# Side-chain replacements in a minibinder against thiamine phosphate synthase

The starting design is a 68-residue minibinder that sets its strands and third helix against thiamine phosphate synthase from Sphingomonadales. Nothing here is measured in a laboratory: structures and outcomes alike are computed predictions.

Target sequence: MRPRHPAIVPRLWLMTDERIPDLIASVRRLPRGSGIVFRHYATPLPERSRLFRRLHRIAVARGLLIVRAGADRMPGEAGTHARRGGGFITWPVHDRKEAMRAVRRGADALFVSPIHATRSHTGAPGIGGRAGRRIGQGFGVPLIALGGMNARRFHRLRASGFHGWAAIDALCGSR

Starting design: MPVEIFYDPDYVAVAYGGKDLAMFSYENFERFKRKMLERYGLDEEEIRKPPSPEKDRQLEEVLDEVLE

Along the binder's first strand, Glu4 and Asp8 form salt bridges with target Arg152 and Arg158, while Phe6 lies between them against a target helix. Binder Tyr11 and Met23 meet the target around Pro31 and Trp165, and binder Gly18 and Asp20 hydrogen-bond to target Asn150 and Ala151, respectively. Binder Asp10 pairs with target Arg11, and Asp64 and Leu67 of the third helix engage target Arg29.

Each trial compares one replacement in the binder with the reference, meaning the best design so far.

## Trial 1: Phe6 to Met

Where Phe6 is replaced by Met, predicted affinity slips. The Phe ring rests against target Ala151, Arg152 and His155. Met is also hydrophobic, but its flexible chain may be a poor substitute for a flat ring beside Arg and His. The variant cannot be placed reliably on the target, so this remains an inference, and Phe6 stays.

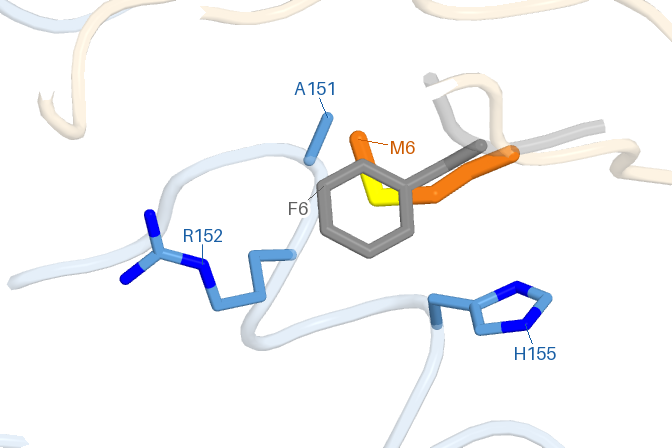
Phe6 to Met beside target Ala151, Arg152 and His155, with the old side chain gray, the new one orange and target residues blue. The close-ups each come from a single predicted structure, whose polar contacts are dashed; only those that persist from model to model count as bonds in the text.

## Trial 2: Gly18 to Tyr

In the Gly18 to Tyr variant, predicted recognition of the target is poorer. Gly18 sits in a loop, where its backbone hydrogen-bonds to target Asn150. A bulky residue with less backbone freedom could distort that loop, though there is no dependable model of this complex to show it. Gly18 is kept.

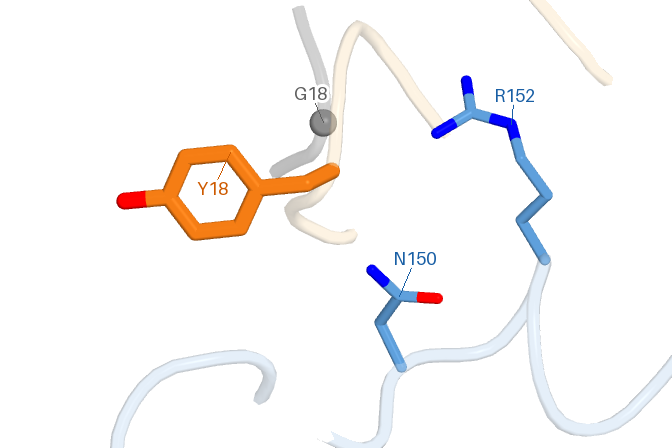
Gly18 to Tyr, with target Asn150 and Arg152.

## Trial 3: Phe6 to Leu

With Phe6 changed to Leu, the binder is predicted to bind more weakly than the reference. Its placement is uncertain, so whether Leu reaches target Ala151, Arg152 and His155 is unknown. Both Met and Leu fall short, which suggests that hydrophobicity alone is not enough here. The starting design remains the reference.

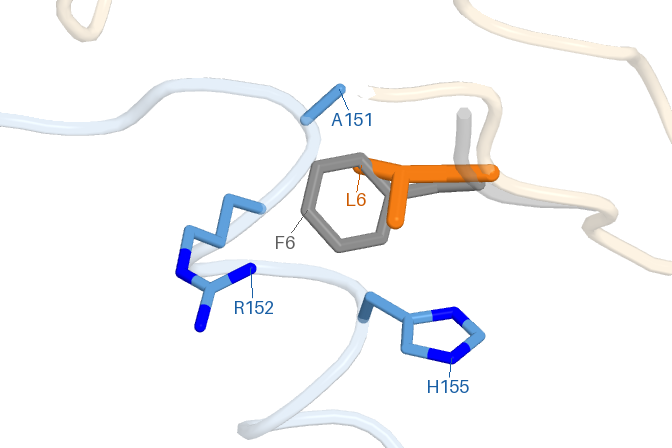
Phe6 to Leu, with target Ala151, Arg152 and His155.

## Trial 4: Asp8 to Glu

Where Asp8 becomes Glu, predicted affinity climbs sharply. Glu keeps the salt bridge to target Arg158, and also lies against target Phe154 and hydrogen-bonds to His155. Next door, binder Pro9 gains contact with target Arg11. The extra methylene probably lets the same charge reach further along the target helix. This variant becomes the reference.

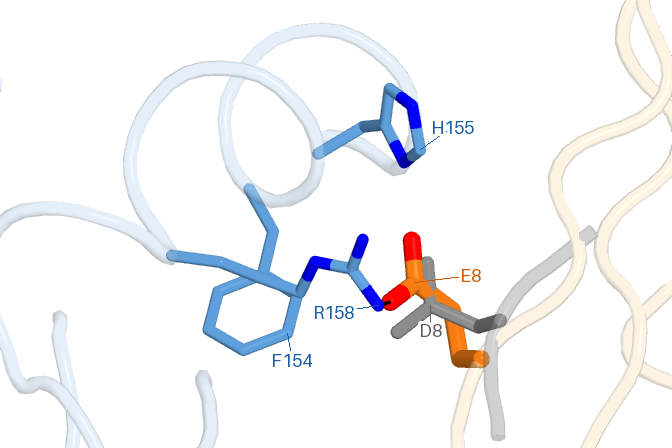
Asp8 to Glu, with target Phe154, His155 and Arg158.

## Trial 5: Met23 to Phe

In the Met23 to Phe variant, modelled recognition is essentially intact. From the third strand, either side chain covers the hydrophobic patch of target Leu12, Pro31, Trp165 and Leu171. Elsewhere, binder Tyr7 gains a backbone hydrogen bond to target Arg158, but binder Lys19 approaches the like-charged target Arg175 and binder Asp20 loses contact with target Ala170. These shifts may cancel out, and Met23 stays.

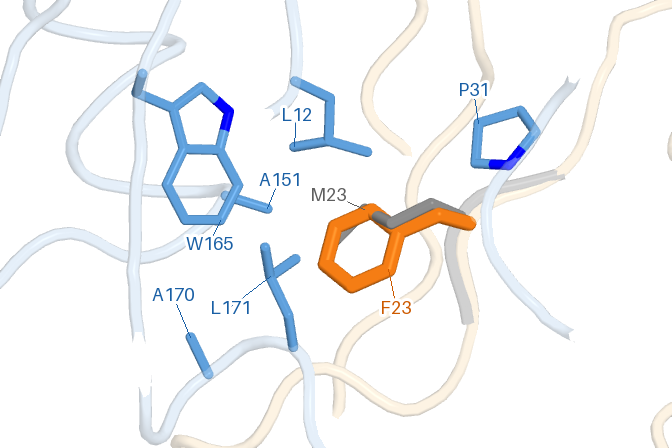
Met23 to Phe, with target Leu12, Pro31, Ala151, Trp165, Ala170 and Leu171.

## Trial 6: Glu60 to Lys

With Glu60 changed to Lys, the binder is expected to bind more strongly than the reference. Glu60, on the third helix, has no lasting contact with the target. Lys only grazes target Arg175, and binder Asp20 loses contact with target Ala170. The contacts do not explain the gain, especially as Lys and Arg are both positive. Lys60 joins Glu8 in the reference.

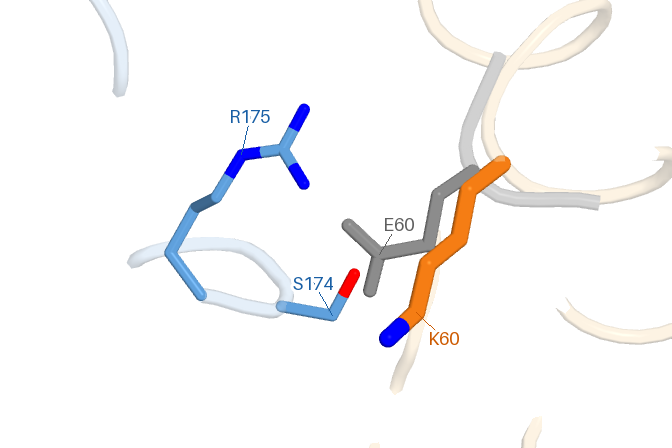
Glu60 to Lys, with target Ser174 and Arg175.

## Trial 7: Leu63 to Trp

Where Leu63 becomes Trp, computed affinity drops steeply. Both residues merely brush target Arg29 from the third helix, and the losses appear elsewhere. Binder Tyr11 parts from target Leu12, while binder Asp20 loses its contact with target Asn150 and its hydrogen bond to the Ala151 backbone. The large indole may crowd the binder's own fold and shift its strands. Leu63 is retained.

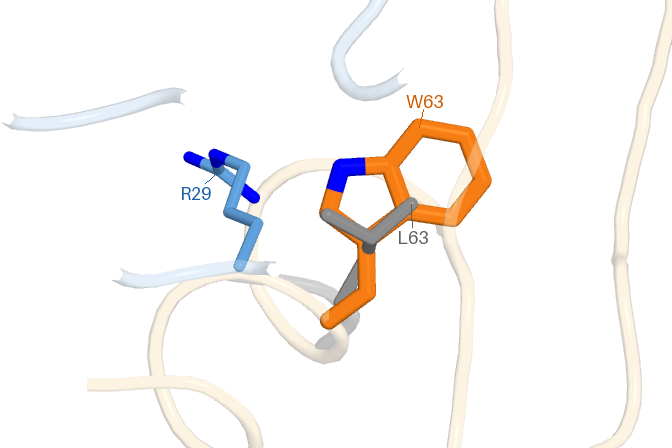
Leu63 to Trp, with target Arg29.

## Trial 8: Asp20 to Asn

In the Asp20 to Asn variant, predicted recognition is far poorer. Asp20, on the third strand, nestles against target Asn150 and Ala151 and hydrogen-bonds to the latter's backbone. Asn bonds to target Ser174 instead. Packing is also lost between binder Glu8, Tyr11 and Met23 and target Arg158, Leu12 and Trp165, respectively.

A carboxylate is a stronger acceptor for a backbone NH than a neutral amide is, so Asp20 plausibly holds the wider interface in register. It stays.

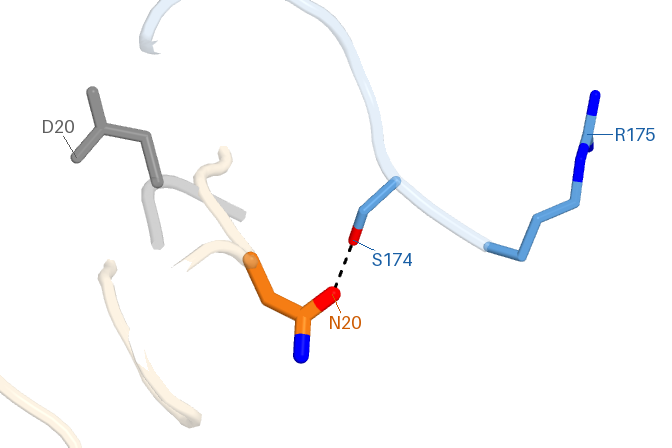
Asp20 to Asn, with the old binder laid onto the new pose and target Ser174 and Arg175 drawn.

## Trial 9: Leu63 to Ile

With Leu63 changed to Ile, the binder is predicted to bind more tightly than the reference. Ile, like Leu, makes only glancing contact with target Arg29, so the interface offers no clear explanation. A differently branched side chain of the same size may seat the helix better, without the bulk of Trp. Ile63 is carried forward with Glu8 and Lys60.

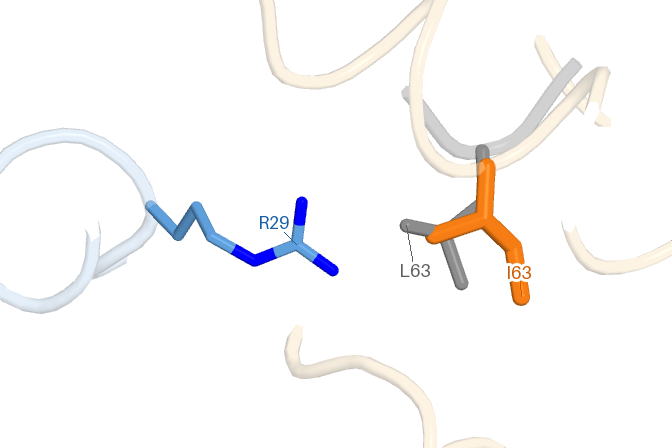
Leu63 to Ile, with target Arg29.

## Trial 10: Met23 to Phe

Where Met23 becomes Phe, now alongside Lys60 and Ile63, predicted affinity is roughly preserved. Both residues again cover target Leu12, Pro31, Trp165 and Leu171. This patch seems to accept either a flexible or an aromatic hydrophobic group. The reference keeps Met23.

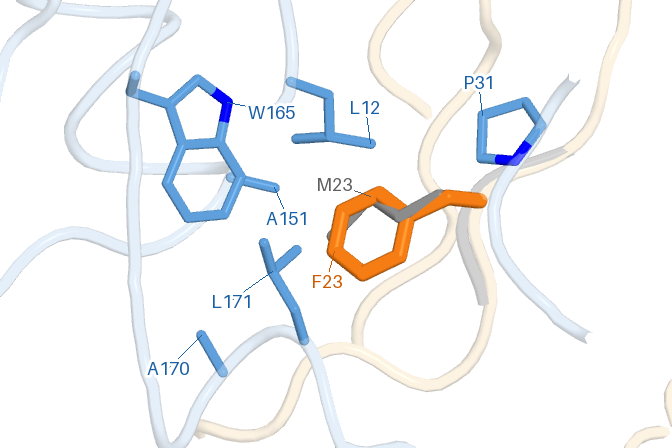
Met23 to Phe, with target Leu12, Pro31, Ala151, Trp165, Ala170 and Leu171.

## Trial 11: Glu8 to Ala

In the Glu8 to Ala variant, computed recognition is much poorer. Glu lies along target Phe154 and Arg158, hydrogen-bonds to His155 and pairs with the charge of Arg158, whereas Ala makes no persistent contact. Taken with the Asp comparison, this suggests that the site favors an acid with enough reach. Glu8 stays.

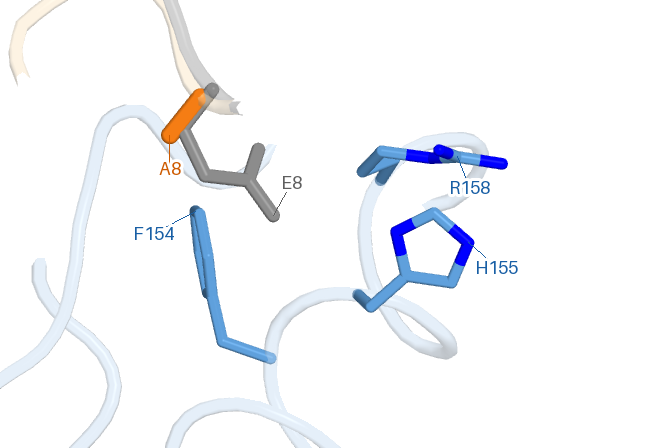
Glu8 to Ala, with target Phe154, His155 and Arg158.

## Trial 12: Lys19 to Glu

With Lys19 changed to Glu, the binder is expected to bind about as strongly as the reference. On the third strand, Lys skims target Ser174, while Glu skims target Gly173 and Arg175 without forming a salt bridge. Such light contact probably explains why reversing the charge matters little. Lys19 is kept.

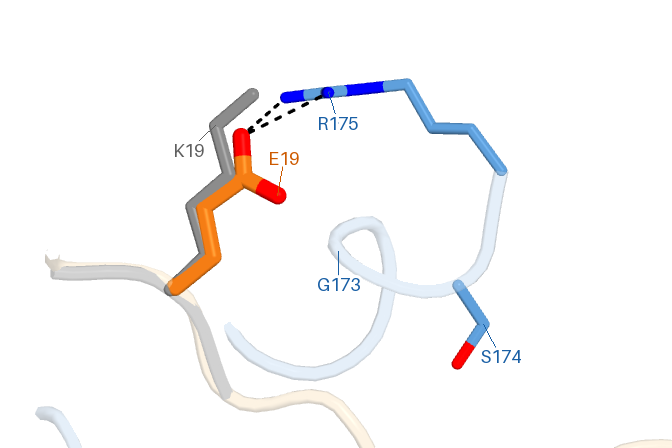
Lys19 to Glu, with target Gly173, Ser174 and Arg175.

## Trial 13: Phe6 to Asp

Where Phe6 becomes Asp, modelled affinity falls a long way. Asp forms a salt bridge with target Arg152 and still meets His155, but the ring's packing against target Ala151 and Arg152 is gone. Together with Met and Leu, this points to a need for a broad aromatic surface, for which an ion pair does not compensate. Phe6 remains.

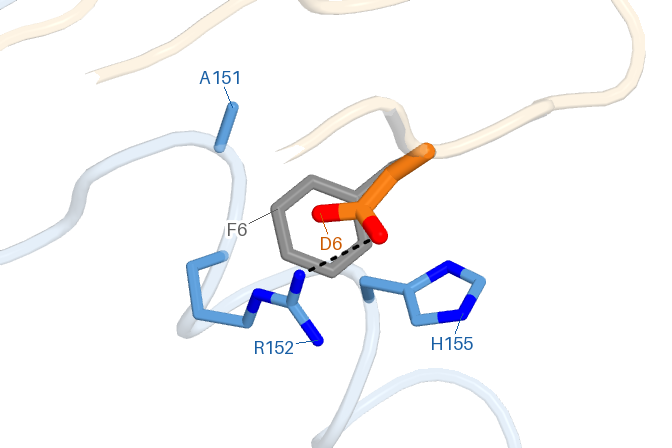
Phe6 to Asp, with target Ala151, Arg152 and His155.

## Trial 14: Phe24 to Tyr

In the Phe24 to Tyr variant, predicted recognition is far poorer. Phe24, on the third strand, has a faint contact with target Pro31, and Tyr has no consistent target partner. So small a change does not account for the loss. The added hydroxyl may be hard to accommodate within the binder itself. The reference is unchanged.

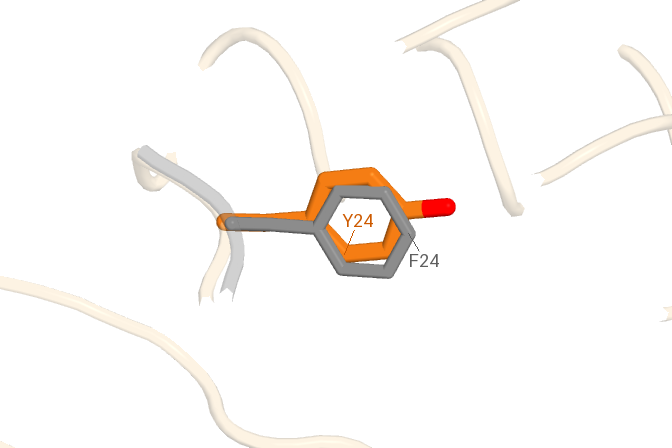
Phe24 to Tyr, with no target residue near enough to be drawn.

## Trial 15: Glu4 to Met

With Glu4 changed to Met, the binder is predicted to bind more weakly than the reference. Met still rests against target Arg152 but cannot form the salt bridge that Glu makes, so charge appears to be what counts at this first-strand position. Glu4 is retained.

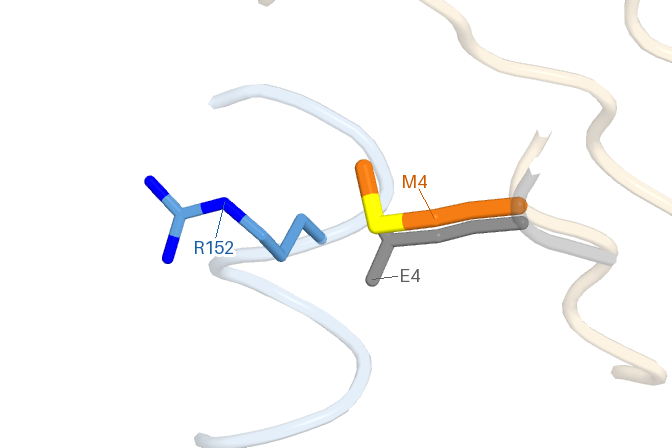
Glu4 to Met, with target Arg152.

## The final design

The best design is the reference set in trial 9, which combines Asp8 to Glu, Glu60 to Lys and Leu63 to Ile. It is predicted to bind far better than the starting design, and its interface is modelled with confidence.

Final sequence: MPVEIFYEPDYVAVAYGGKDLAMFSYENFERFKRKMLERYGLDEEEIRKPPSPEKDRQLKEVIDEVLE

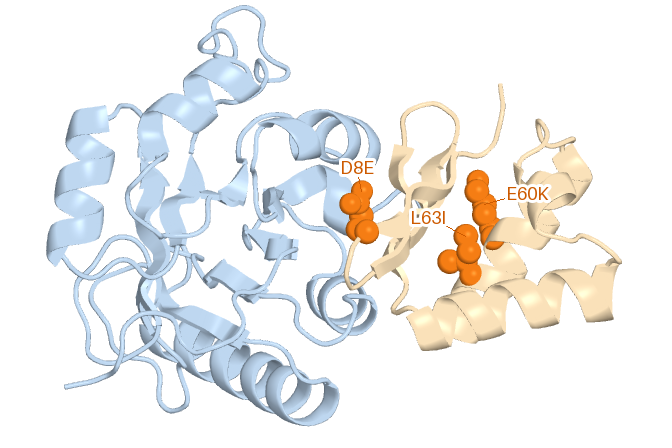
The whole final complex, with the target pale blue, the binder pale orange and the changed side chains Glu8, Lys60 and Ile63 as orange spheres.

## What this target wants from a binder

The predictions favor acids facing the target's arginines: binder Glu4 for Arg152, and Glu8, long enough to reach Phe154 and His155 as well, for Arg158. Binder Asp10 and Asp64 pair with target Arg11 and Arg29, though neither is varied here. The predictions also favor an aromatic ring at binder position 6 and Asp at position 20, against the backbone of target Ala151. Either Met or Phe at position 23 serves to cover the target's hydrophobic patch alongside binder Tyr11.

At the edge of the interface, the binder fares best with Gly18, Phe24, Lys60 and Ile63, for less certain reasons, while position 19 tolerates either charge. The predictions argue against removing the ring at 6, shortening Glu8, neutralizing Glu4 or Asp20, placing bulky aromatics at 18 or 63, and adding a hydroxyl at 24.